# Designing a minibinder against gamma-glutamylcyclotransferase

This site on gamma-glutamylcyclotransferase from a Calditrichota bacterium poses a mixed chemical problem. Aromatic and aliphatic side chains lie beside charged ones on its helices, so a binder must cover greasy surface while accommodating polar neighbours. All structures and binding outcomes here are computed predictions, and none comes from an experiment.

Target: MQKFPFPEETLLFVYGTLRSEFSENSYQQFLNMHAQILGRGFLCGKLFDLGNYPAAIAATDPENRVVGEIYALNPSTYLELLRILDEYESCNGPAPEYVRRQCTVKLGNHIVRAWVYLYHREIENMIPIPDGDYVNHCMRKAR

Starting binder, 76 residues: SEEEDRAKFNEDISKAAAALLQEMKEIVEKSGGSPEAQELLKEAKKQFEKLQSSSDADDRIRYFIRILRIFRKMRR

A model of the two together, with the target as the first chain:
């Protein structure tokens, strides 16, 4: 059995507009050019629709999960890529919309630590996404 | 190699910045050329010129981030 060969600091869990299904998103394209998609992942958390993009908050209850994808960022450039993604996710400044934290996520049979952009503001009056899957949610909205 | 990966990343930053400028030009055309949109585009072009003339990796990322911020303002 192959050891999990990816350093945890290079792992990124994406659950929203950076998911591979959003192939017209230039930030998703840029991520895909400088990272290797490892597969579907799951975060213990809750997901909400903000209108044009989602918000995840972490949770400990195993009934709550957020569906996403895990990327292994290229070790040679991952710090630079994270700087760009931090700006895309509005993580900079005194009142950031998202914060980047390492969280425990599931990838197949592996339990790994990966970077996640968690919503940092109040979630009052936000629309829940009960199955935790933003792509499925968007497909339902487009019908 | 590490050198090849960094070179590609650097090239792709330039390509992404150019693509953002193209999107901004289209937004300005759609808005009828509002003074606010034209000024944001002018500033983004200045940052792009700095990016293209810089060899320092940290500076190049800084200029790219400035273009991203301008783009975000224009889309509001």

Binder helix 1 faces the target's F30 and H34, while helix 3 runs along the target's R83, I84 and E87. Each trial makes its substitutions in the incumbent, the best binder so far, and is compared with it.

## The contact surfaces of helices 1 and 3

Trial 1. What does D12N do in helix 1?

Prediction: It is tolerated, and the incumbent stays. Asparagine loses aspartate's contact with the target's M33 but still packs against F30 and H34 and hydrogen-bonds to H34. The negative charge appears dispensable.

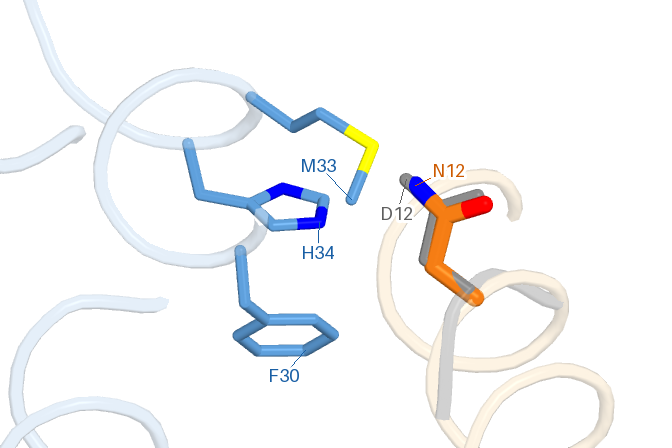
D12N beside F30, M33 and H34, with the old side chain gray, the new one orange and target residues blue. Dashes in these pictures mark polar contacts in a single prediction; the text counts only contacts that most of the models share.

Trial 2. How do D12Y and R69H fare together?

Prediction: The pair is highly damaging. Tyrosine gives up the hydrogen bond to the target's H34 and the contact with M33. In helix 3, histidine only grazes the target's E87, where arginine formed a salt bridge. This trial cannot separate their effects.

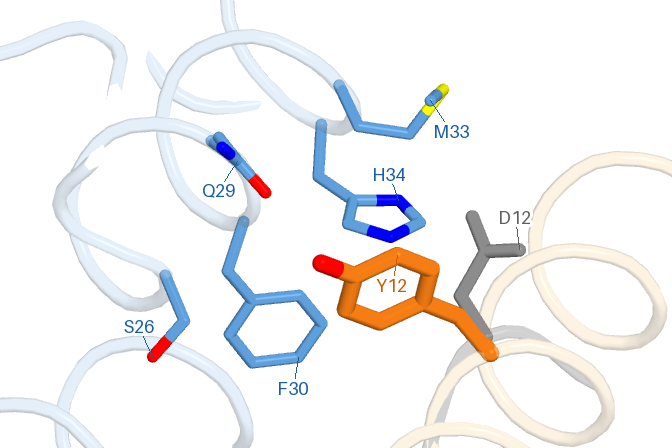
D12Y with target residues including F30, M33 and H34.

Trial 3. What follows from I65H in helix 3?

Prediction: The variant is a poorer predicted binder. Histidine keeps isoleucine's contact with the target's E87 and adds a hydrogen bond to the R83 backbone. That bond may not repay the cost of partly burying a polar ring.

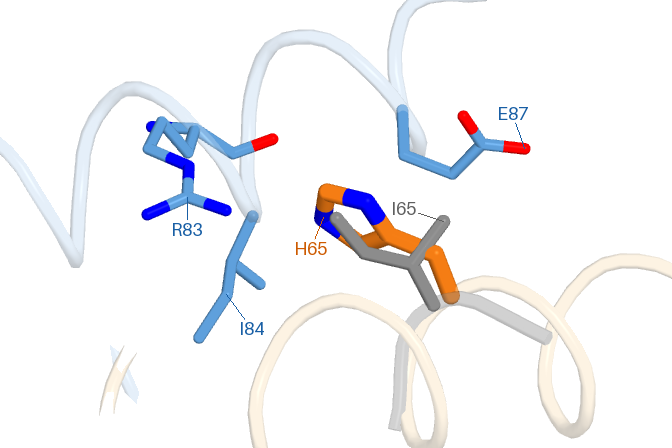
I65H near the target's R83, I84 and E87.

Trial 4. What about D12S with R69Y?

Prediction: Together they are harmless, leaving the incumbent in place. Serine loses the target's M33 but preserves the hydrogen bond to H34, while tyrosine scarcely reaches E87. The salt bridge from binder position 69 therefore seems unnecessary.

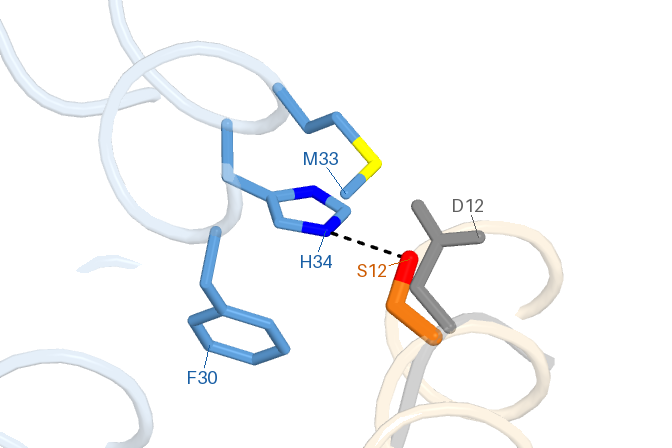
D12S facing the target's F30, M33 and H34.

Trial 5. How does the binder respond to F9H and F64W?

Prediction: Predicted affinity decreases sharply, and the complex can no longer be modelled with confidence. F9 lay among the target's F30, H34, T77, E80 and L81, and F64 against I84. A more polar ring at 9 or a bulkier one at 64 could be responsible.

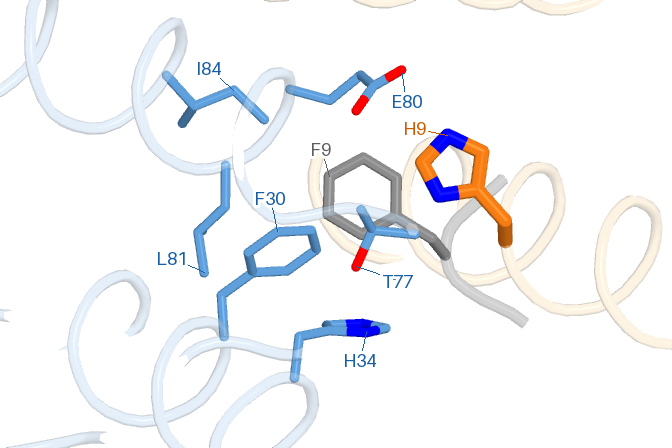
F9H overlaid on the incumbent's pose, near target residues including F30, H34 and L81.

Trial 6. What comes of I61L in helix 3?

Prediction: It is advantageous and gives a new incumbent. Leucine touches the same target residues as isoleucine, E80, R83 and I84, and the binder's I65 now also reaches R83. Leucine branches farther from the backbone and favors helices more, either of which may improve the fit.

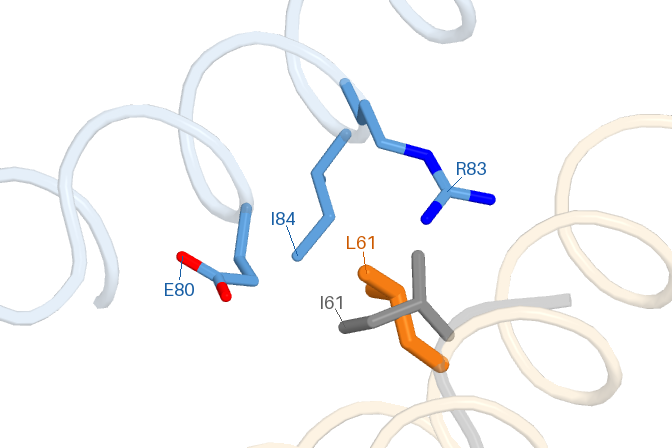
I61L against the target's E80, R83 and I84.

Trial 7. Does L20I in helix 1 matter?

Prediction: Predicted affinity hardly changes, so L20 stays. Leucine only brushed the target's Y27, and isoleucine makes no lasting contact. Elsewhere, the binder's I13 leaves the target's F30, and its R72 gains a hydrogen bond to the E87 backbone.

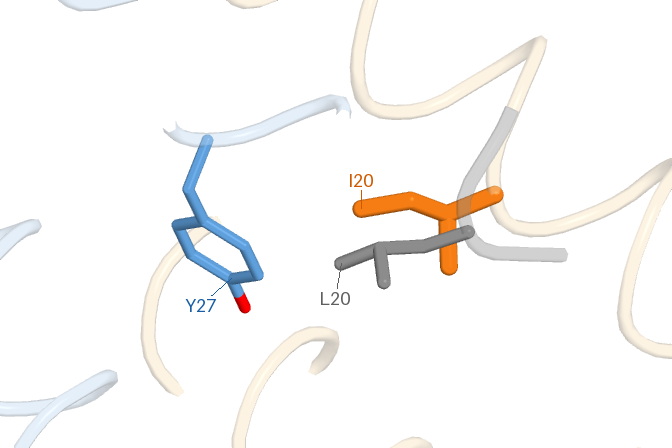
L20I near the target's Y27.

Trial 8. What is the effect of D12W?

Prediction: The variant is expected to be a much weaker binder. Tryptophan touches the target's F30 and M33 but loses H34 altogether, and the binder's I13 slips off F30. Together with the tyrosine variant, this suggests that large rings displace a useful hydrogen bond here.

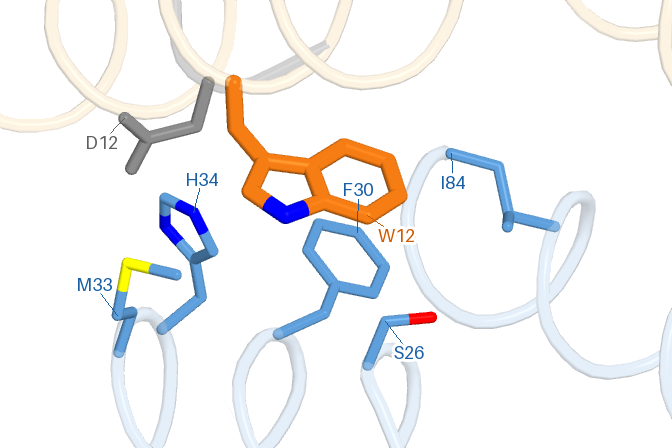
D12W among target residues including F30, M33 and H34.

Trial 9. What happens with I13W and I65Y?

Prediction: The combination is very harmful. Tryptophan keeps the target's F30 and reaches I84, while tyrosine keeps E87 but loses R83. The binder's D5 and L61 also stop packing against the target's N74 and E80, respectively. Added bulk may shift the helices, though neither substitution can be blamed alone.

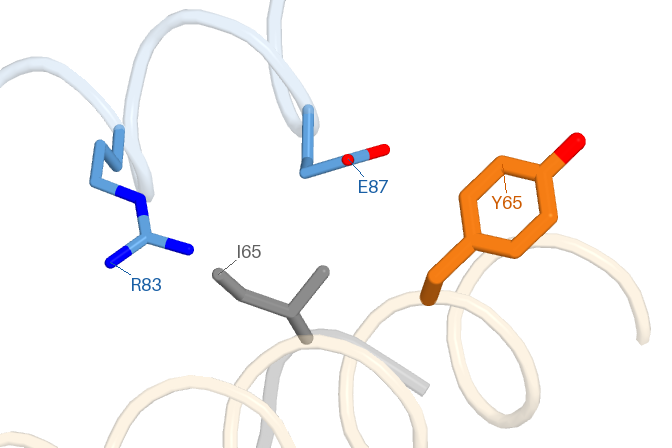
I65Y beside the target's R83 and E87.

## The end of helix 3 and other helical positions

Trial 10. How do R69K and R72K compare with the arginines?

Prediction: Predicted affinity increases, and both lysines enter the incumbent. K69 still packs against the target's E87 but forms no salt bridge. K72 keeps arginine's hydrogen bond to the target's S90 and now engages E87 through a salt bridge and a backbone hydrogen bond. The charge pair may be better placed, but the credit belongs to both substitutions jointly.

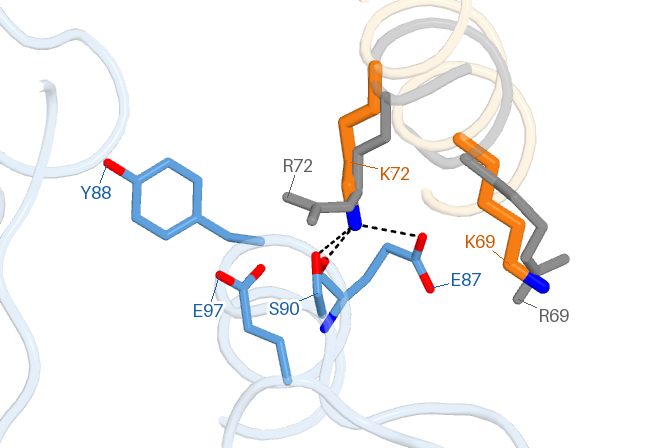
R72K and R69K with the target's E87, Y88, S90 and E97.

Trial 11. What does K46A do in helix 2?

Prediction: It is neutral and is not kept. Neither side chain has a lasting contact with the target, which probably explains the indifference.

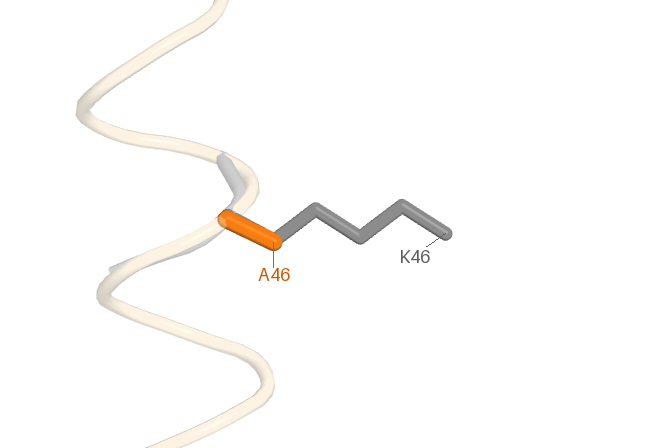
K46A, with no target residue close enough to draw.

Trial 12. And K69H?

Prediction: The substitution is tolerated, without displacing the incumbent. Histidine adds a hydrogen bond to lysine's packing against the target's E87, while the binder's R62 comes near the like-charged target R83. This tolerance points toward D12Y as the likelier culprit in trial 2.

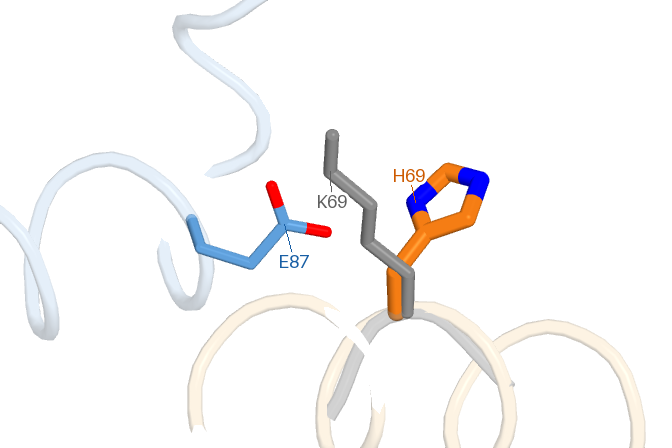
K69H next to the target's E87.

Trial 13. How does D12S behave alone?

Prediction: It is harmless but brings no gain, so D12 remains. Serine again loses the target's M33 while retaining F30 and the hydrogen bond to H34. Small polar side chains seem interchangeable here.

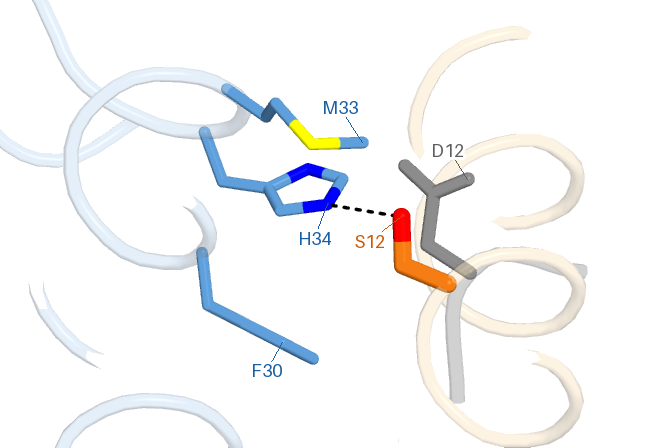
D12S with the target's F30, M33 and H34.

## Along helix 3 and across to helix 1

Trial 14. What results from L68T?

Prediction: This is a better predicted binder and becomes the incumbent. Threonine retains leucine's packing against the target's Y27 and E87 and adds a hydrogen bond to Y27. The binder's L20 and F64 now pack against Y27 too, suggesting that the smaller side chain lets this tyrosine settle closer.

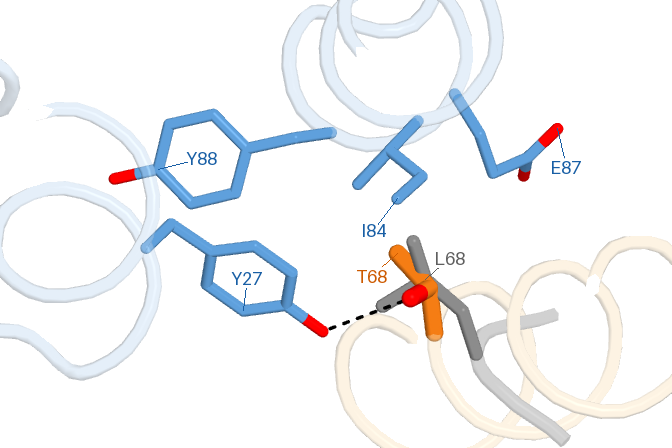
L68T among the target's Y27, I84, E87 and Y88.

Trial 15. What does reversing a charge with K69E do?

Prediction: Predicted affinity stays about level, and K69 is retained. Lysine's packing against the target's E87 gives way to a close approach of negative charges. The contacts do not explain why this costs so little.

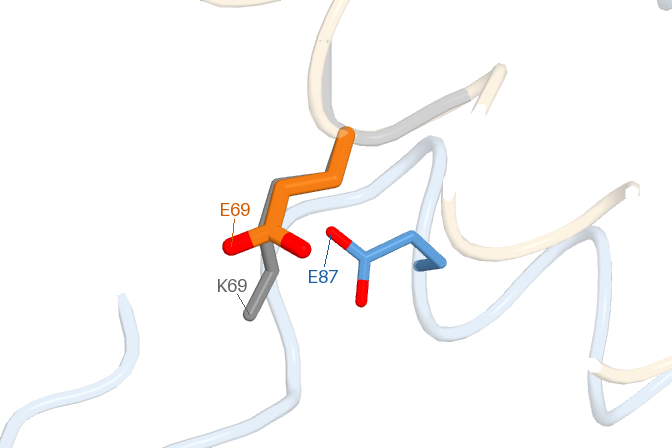
K69E near the target's E87.

Trial 16. Does A57S make a difference?

Prediction: It is tolerated but not carried forward. Neither alanine nor serine steadily touches the target, so the added hydroxyl presumably has little to act on.

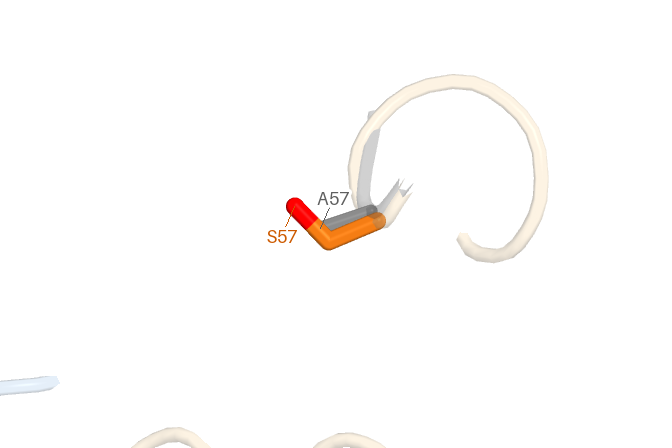
A57S, with no target residue within drawing range.

Trial 17. How does L61R fare?

Prediction: The variant is expected to be a weaker binder. Arginine still touches the target's R83 and I84, but loses E80 and puts positive charge beside R83. The binder's D58 loses its salt bridge to R83, and I65 loses R83 and I84. Repulsion plausibly loosens this whole patch.

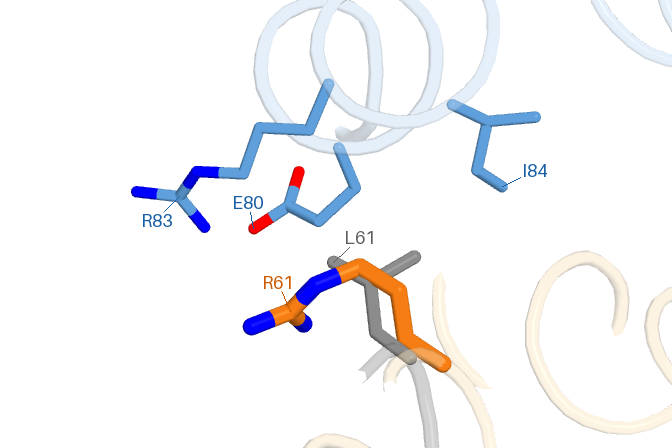
L61R beside the target's E80, R83 and I84.

Trial 18. What is the consequence of F9E?

Prediction: It is severely damaging, and no reliable binding arrangement emerges. Phenylalanine packed against the target's F30, H34, T77, E80, L81 and I84. A carboxylate is probably costly to bury in this largely hydrophobic spot, especially beside E80.

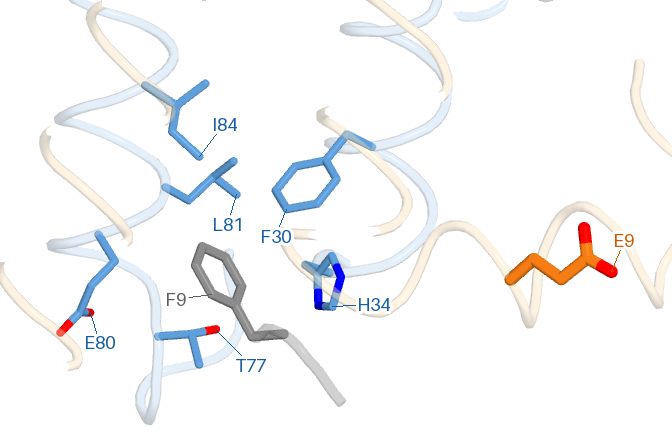
F9E overlaid on the incumbent's pose, near target residues including F30, E80 and L81.

## The whole interface

The best design is the incumbent from trial 14, carrying I61L, L68T, R69K and R72K. It is a far better predicted binder than the start, with a confidently modelled interface.

Final binder: SEEEDRAKFNEDISKAAAALLQEMKEIVEKSGGSPEAQELLKEAKKQFEKLQSSSDADDRLRYFIRITKIFKKMRR

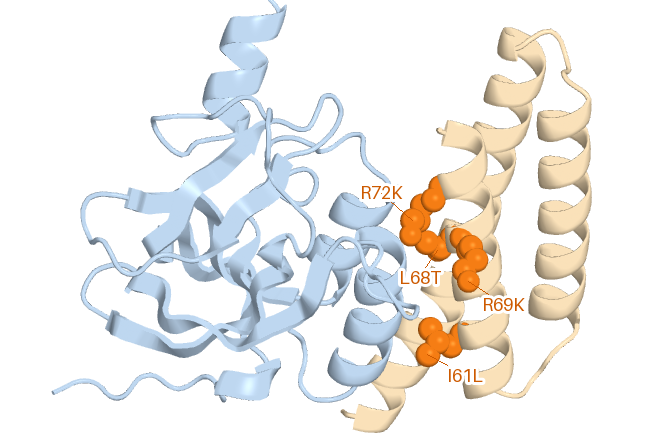
The final complex, with the target pale blue, the binder pale orange and side chains that differ from the start as orange spheres.

## What this target wants

The predictions favor a hydrophobic core on the binder: phenylalanine at 9 against the target's F30 and L81, leucine at 61 against R83 and I84, and isoleucine at 65. I13 and F64 also contribute packing, though each was changed only as part of a pair.

Around that core, they favor compact polar side chains: aspartate, asparagine or serine at 12 to hydrogen-bond with the target's H34, and threonine at 68 for Y27. Lysine at 72, introduced together with K69, pairs with the target's E87, while the binder's D58 pairs with R83. Position 69 accepts varied chemistry, and the substitutions tried at 20, 46 and 57 matter little.

For predicted affinity, avoid negative charge at 9, large aromatics at 12, positive charge at 61 and probably rings at 65.